User: The target is the regulator of nucleoside diphosphate kinase from Flavobacteriaceae: MKYDVIIIEKVEYELLKRIVSMAHYYKDSTYRASIEKLRNELDLAKIVSEKKMPKDVVRFNSKVEIATPFSVNKTYQIVTPDQSNIKENKVSILAPMGLALFGYAQGDEVEWEFPTGKNSIKIIGVEQIPKAIKI

The starting design is an 82-residue minibinder: NKELELELMNLKFAKDWFEDLYQFNADFYESLKKQLKNSSSKKEKKKLRKQMRLLAKELKKIAKKIKIVIKEIKEVEAKLAQ

The predicted pose of the binder on its target:
């Protein structure tokens, strides 16, 4: 993780804390572990102003290109749960890939447990998408 | 009914989580299928087939979890309709 902790803007932090707090009561242990990981990372997050946000960090509305060890490149846009749309490659922050990628930077490798064994996902591109929420 | 509405929201989050996981692994499976079709190496084909079998097993497992959570959603929706 390039920046050692999640670097996040204050409004996005409060939104993400609320979303994660709502998503904690389902019995599946893999689901719960994924949610708890992000919750713990948020407790250690560095809150900064918009001007100080790094351009290469995965945040809300980022388009993220990943490379897998199996020659699969995928692009996702990380969104709130209510904006999720598989057809448009908009993945919820609460989806497995959203939980795994958020707060990482371009060039980072994220450990992932594939059914074929443990390997890494490389973040090869991060594009920030301007949003009306700052207005 | 606020407890039931909260339970329904959590079930829908879990369903979406499983569906996105399913789609990620399904895309991965399809990529391996294309690699298998284009491979000329007997060793590579054998490795790809093994990986595809593991993915197919995982997809089946996730699909079962999706069916369970869909049933749970329907049960809570029925209670809310009363």
């Amino acid at each position: 993780m390039k920046y050692d902790v999640i670097i996040i803007e204050k409004v996005e932090y409060e939104l993400l804390k609320r979303i994660v707090s709502m998503a904690h009561y389902y019995k599946d242990s893999t689901y719960r572990a994924s949610i708890e990981k992000l919750r713990n990372e948020l407790d250690l997050a560095k809150i900064v102003s918009e001007k100080k946000m790094p351009k290469d960090v995965v945040r809300f509305n980022s388009k993220v290109e990943i490379a897998t060890p199996f020659s699969v490149n995928k692009t996702y846009q990380i969104v709130t749960p209510d904006q999720s749309n598989i057809k448009e490659n908009k993945v919820s922050i609460l989806a497995p890939m959203g939980l795994a990628l958020f707060g990482y930077a371009q060039g980072d490798e994220v450990e992932w447990e594939f059914p074929t064994g443990k390997n890494s996902i490389k973040i090869i591109g991060v594009e920030q998408i301007p949003k009306a929420i700052k207005i | 009914n606020k407890e039931l509405e909260l339970e329904l929201m959590n079930l829908k989050f879990a369903k979406d989580w499983f569906e996105d996981l399913y789609q990620f692994n399904a895309d991965f499976y399809e990529s391996l299928k294309k690699q298998l079709k284009n491979s000329s190496s007997k060793k590579e084909k054998k490795k790809l087939r093994k990986q595809m079998r593991l993915l197919a097993k995982e997809l089946k497992k996730i699909a079962k979890k999706i069916k369970i959570v869909i049933k749970e959603i329907k049960e809570v929706e029925a209670k809310l309709a009363q």

How does it sit on the target?

Model: Its first helix supplies most of the interface, running from target M22 and Y26, past Y31 and P96, to W112 and F70. Its second helix meets target P115 and T116 at one end and the Y26–D28 loop at the other. All structures and binding changes here are computed predictions, not measurements.

User: With that as the template, is the A14R variant expected to keep, gain or lose binding?

Model: It is expected to lose some. On the first helix, A14 nestles against target Y26 and Y31. Arginine only grazes target D28, and binder L11 and F18 lose their contacts with Y26, suggesting that a long side chain disrupts a close fit.

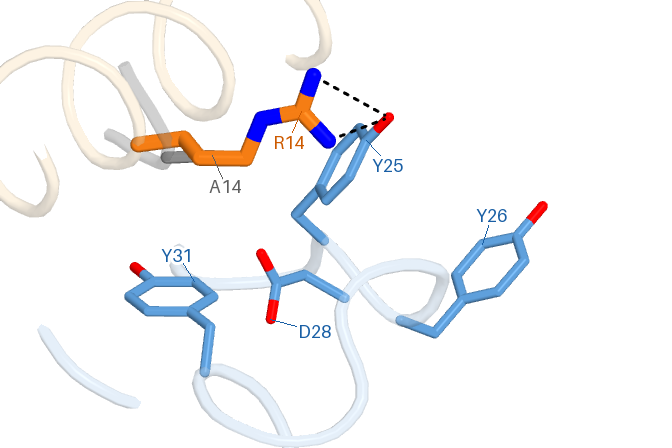
A14R near target Y26, D28 and Y31, with the old side chain gray, the new one orange and target residues blue. These views use one predicted model apiece and draw its polar contacts as dashes; the description keeps to bonds found in a majority of the models.

User: What does W17K do to affinity?

Model: It sharply reduces predicted affinity. This first-helix tryptophan lies against target T30, Y31, S34, A95 and P96. Lysine retains Y31 and P96 and adds a salt bridge to target D28, which apparently cannot replace the broad ring.

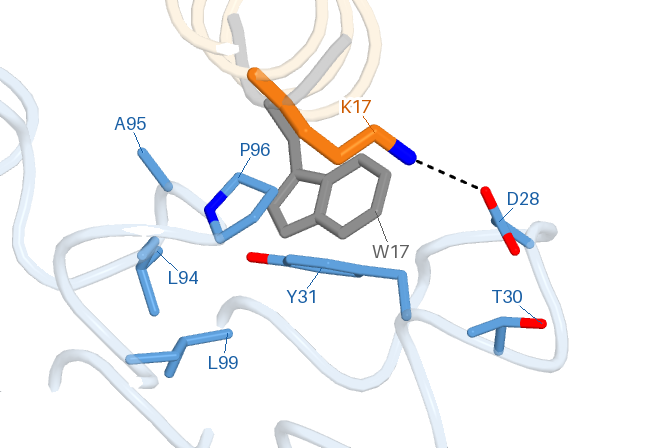
W17K among target D28, T30, Y31, A95 and P96.

User: In which direction does A14F push binding?

Model: Downward, in the prediction. Phenylalanine touches target Y26 and Y31 as alanine does, but binder L11, F13 and W17 each lose contact area. Together with arginine, this points to limited room.

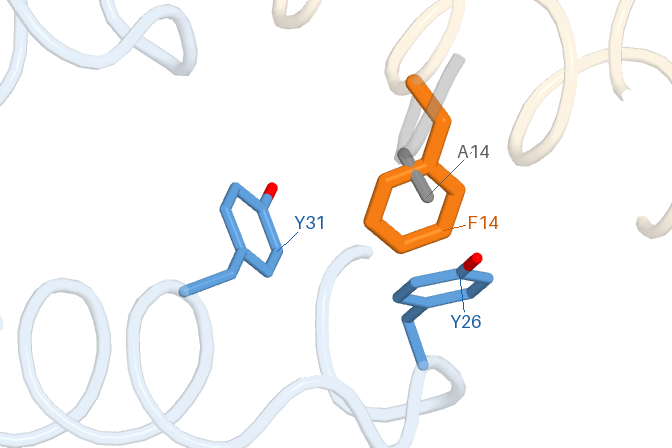
A14F beside target Y26 and Y31.

User: Tell me what F18K does to affinity.

Model: It lowers the computed affinity. F18, on the first helix, rests against target Y26 and D28. Lysine leaves Y26 and pairs with D28, while binder K65 loses its own bridge to D28. The substitution seems to sacrifice aromatic packing merely to relocate a salt bridge.

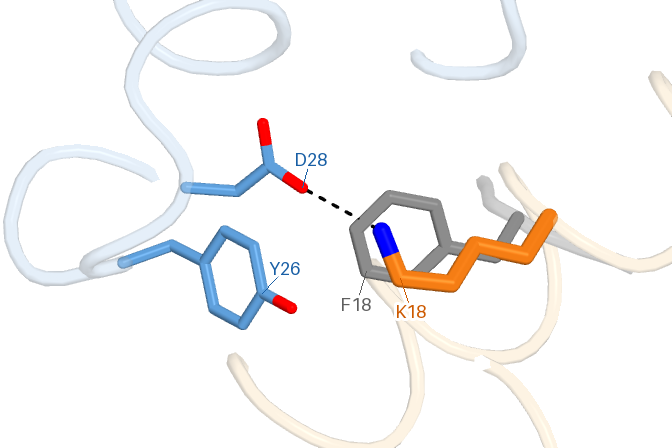
F18K beside target Y26 and D28.

User: Is the binder improved by L21Y?

Model: It appears not; predicted binding hardly changes. Either side chain reaches from the first helix to target P96, and new contacts nearby bring no clear benefit. The starting design remains the template.

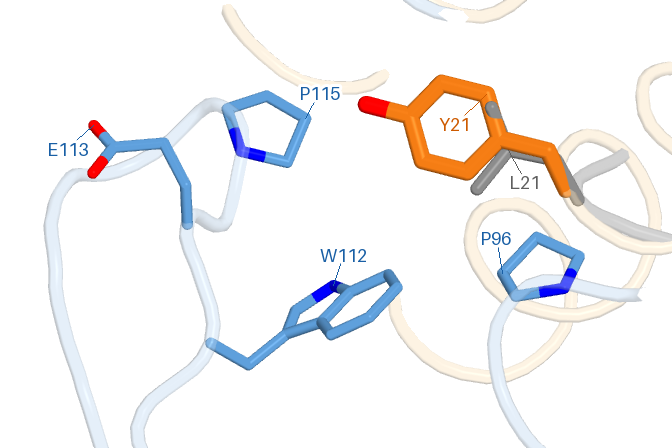
L21Y near target P96, W112 and P115.

User: Should D20W keep, gain or lose binding?

Model: It is predicted to gain, and becomes the template. Midway along the first helix, aspartate touches only target A95. Tryptophan also reaches target Y76, N85, I86, N89, K90 and V91, and hydrogen-bonds to S84. Its large ring probably covers surface that aspartate leaves open.

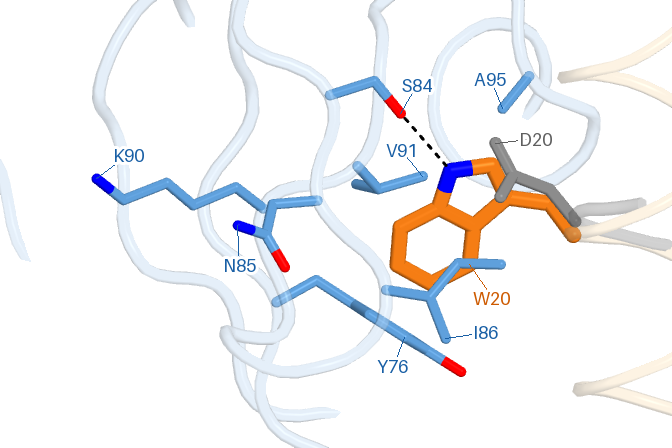
D20W among target Y76, S84, N85, I86, K90, V91 and A95.

User: What does V69F do to affinity?

Model: It leaves predicted affinity about the same. Both side chains meet target Y26 from the second helix, so the extra bulk finds no new partner. Binder E72 also loses its salt bridge to target K27.

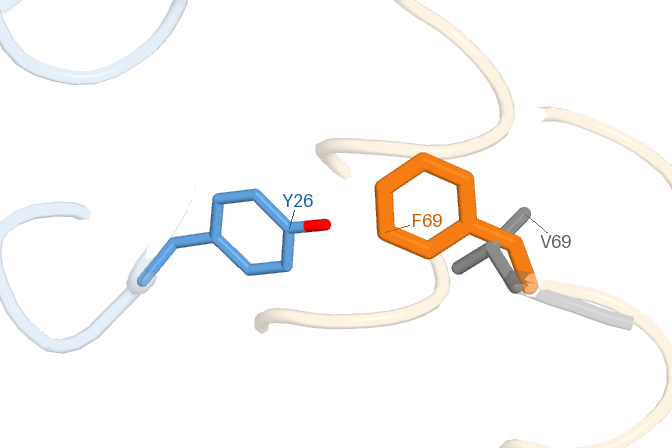
V69F beside target Y26.

User: Which way does Q35M push binding?

Model: Nowhere much, as modelled. In this template Q35, late in the first helix, only brushes target F70 and S71. Methionine makes no lasting contact, so little seems to be at stake.

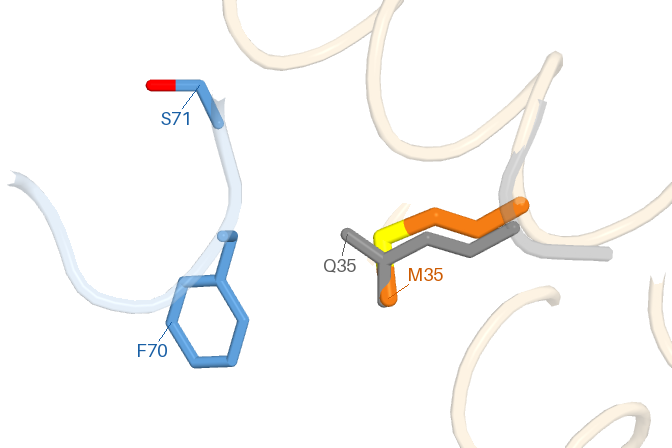
Q35M near target F70 and S71.

User: Tell me how E72M affects affinity.

Model: It greatly lowers predicted affinity. From the second helix, E72 hydrogen-bonds to target Y26 and forms a salt bridge with K27. Methionine holds neither, and binder D16 loses a hydrogen bond to target S84. Removing the negative charge near K27 is a plausible cause.

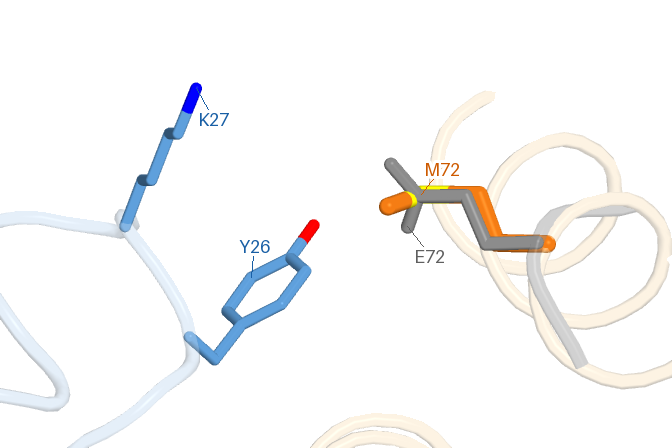
E72M near target Y26 and K27.

User: Does D27Y improve the binder?

Model: Apparently not; computed binding stays level. On the first helix, D27 forms a salt bridge with target K74. Tyrosine leans against that lysine instead, perhaps an even exchange.

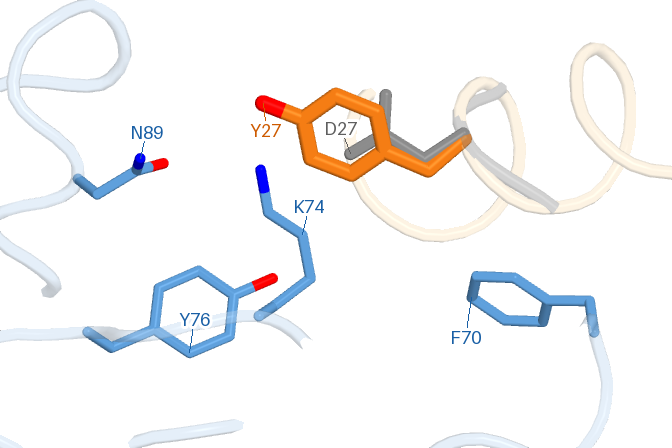
D27Y near target F70, K74, Y76 and N89.

User: Is Q23S expected to keep, gain or lose binding?

Model: It is expected to lose some. Glutamine extends from the first helix to lie against target I86, whereas serine scarcely reaches it, presumably being too short.

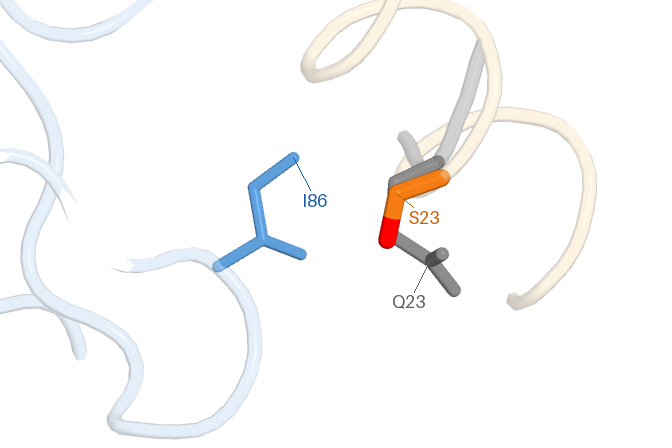
Q23S beside target I86.

User: What happens to affinity with L55E?

Model: Predicted affinity falls. Both side chains touch target P115 from the second helix, but a charged group probably suits the nonpolar proline ring less well than leucine does. Binder D16, Q23 and N25 also lose contacts.

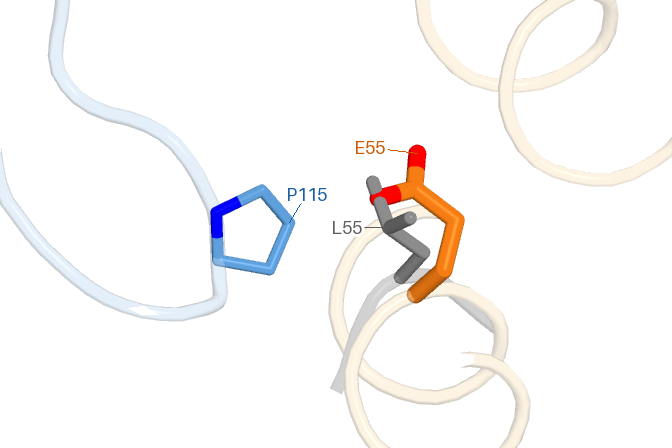
L55E beside target P115.

User: In which direction does E72D move binding?

Model: It roughly stays put in the prediction. The shorter aspartate only skims target Y26 and K27, giving up glutamate's hydrogen bond and salt bridge. Set beside the methionine trial, this suggests that negative charge matters more here than those exact bonds.

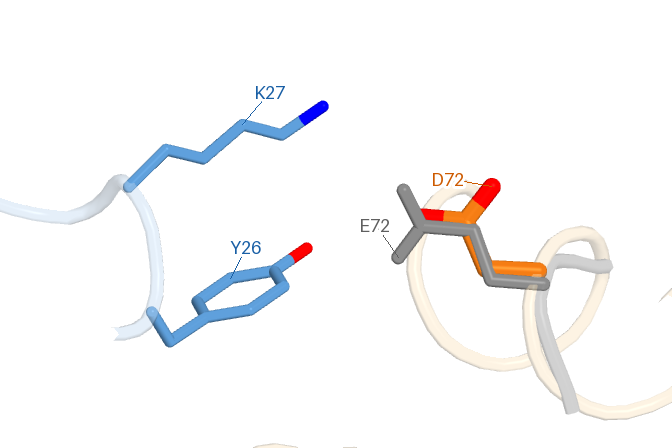
E72D near target Y26 and K27.

User: Tell me what Q51Y does to affinity.

Model: It leaves modelled affinity essentially unchanged. At this second-helix position, tyrosine touches target T116 just as glutamine does, and its ring picks up nothing further.

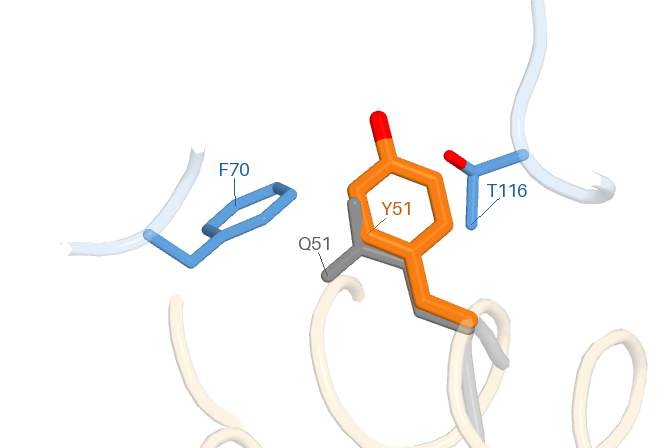
Q51Y near target F70 and T116.

User: Is K65H an improvement?

Model: It appears not; predicted binding is far worse. K65, on the second helix, forms a salt bridge with target D28. Histidine has no stable contact, likely because it is shorter and mostly uncharged. The hydrogen bond from binder D16 to target S84 also disappears.

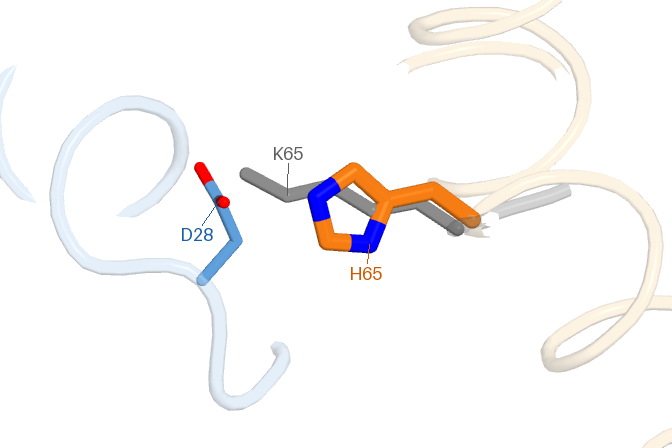
K65H near target D28.

User: Would F24M keep, gain or lose binding?

Model: It is predicted to keep it. On the first helix, F24 sits against target M97, W112, F114 and I121. Methionine retains all but I121, so a flexible hydrophobic side chain seems adequate for this nonpolar patch.

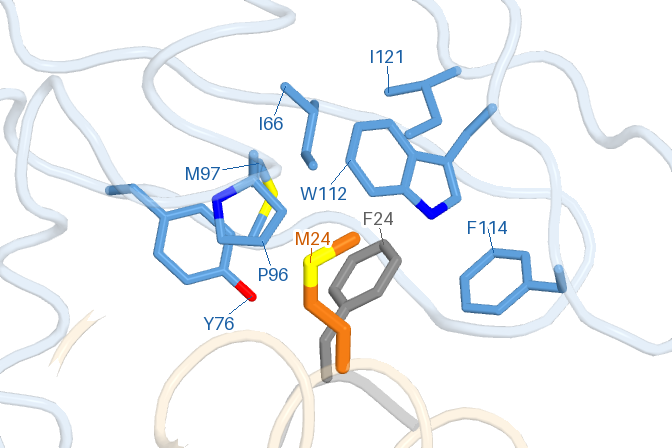
F24M among target M97, W112, F114 and I121.

User: What does F13M do to affinity?

Model: It has little predicted effect. F13, on the first helix, contacts target A23, P81 and L94. Methionine lets go of L94 but keeps the others, which apparently suffices. The template still carries only D20W.

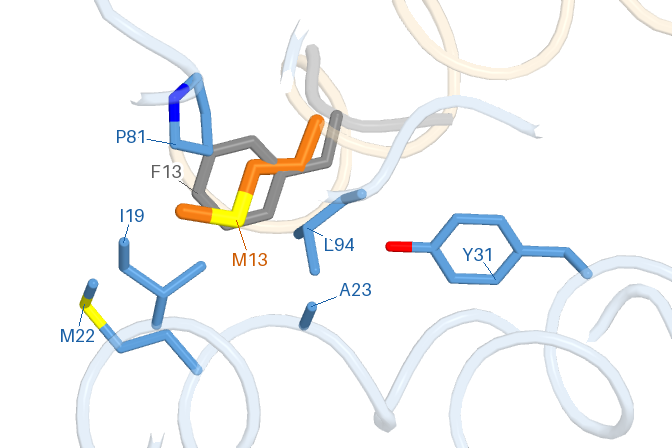
F13M among target M22, A23, P81 and L94.

User: Which way does F28I push binding?

Model: Upward, as predicted, so it joins the template. From the first helix, phenylalanine touches target T68, F70 and F114, while isoleucine keeps only F70 and F114. The smaller, branched side chain may fit those rings better, but the contacts alone do not explain the gain.

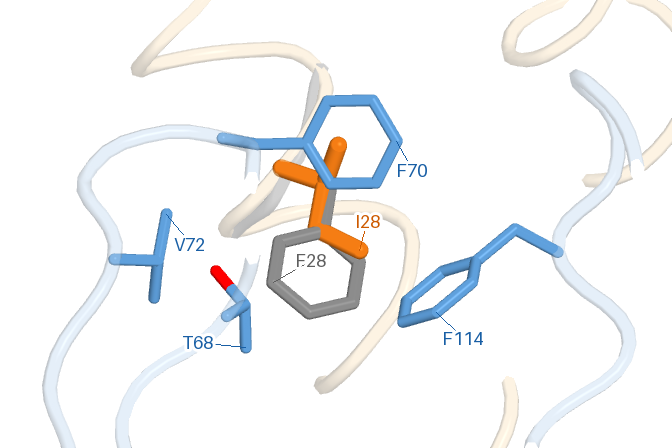
F28I among target T68, F70, V72 and F114.

User: Which design is best overall?

Model: The one carrying D20W and F28I, which is predicted to bind far better than the start, with a confidently modelled interface: NKELELELMNLKFAKDWFEWLYQFNADIYESLKKQLKNSSSKKEKKKLRKQMRLLAKELKKIAKKIKIVIKEIKEVEAKLAQ

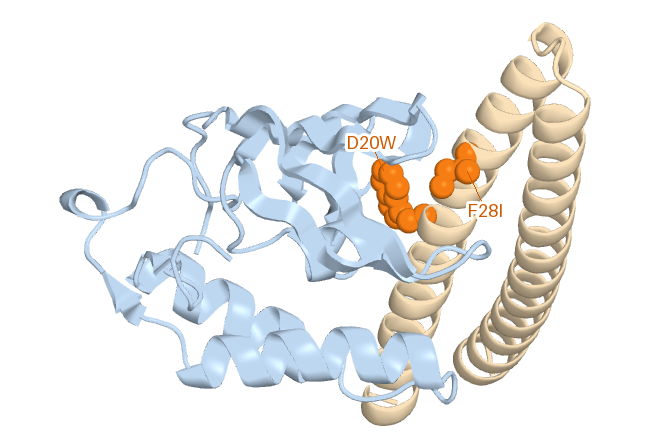
The final complex, with the target pale blue, the binder pale orange and the D20W and F28I side chains as orange spheres.

User: What does this target want from a binder?

Model: The predictions favor a largely hydrophobic first helix, with W17 against target Y31 and P96, and W20 against target Y76 and the S84–V91 stretch. They also favor a small residue at binder 14, phenylalanine over lysine at 18, glutamine's reach at 23 and isoleucine over phenylalanine at 28. Methionine serves about as well as phenylalanine at 13 and 24.

On the second helix, they favor nonpolar L55 at target P115, positive K65 opposite target D28, and an acidic residue at 72 near target K27. The substitutions tried at binder 21, 27, 35, 51 and 69 make little difference. The predictions argue against bulk at 14, a short side chain at 23, charge in place of hydrophobic packing at 17, 18 or 55, and removing the charge at 65 or 72.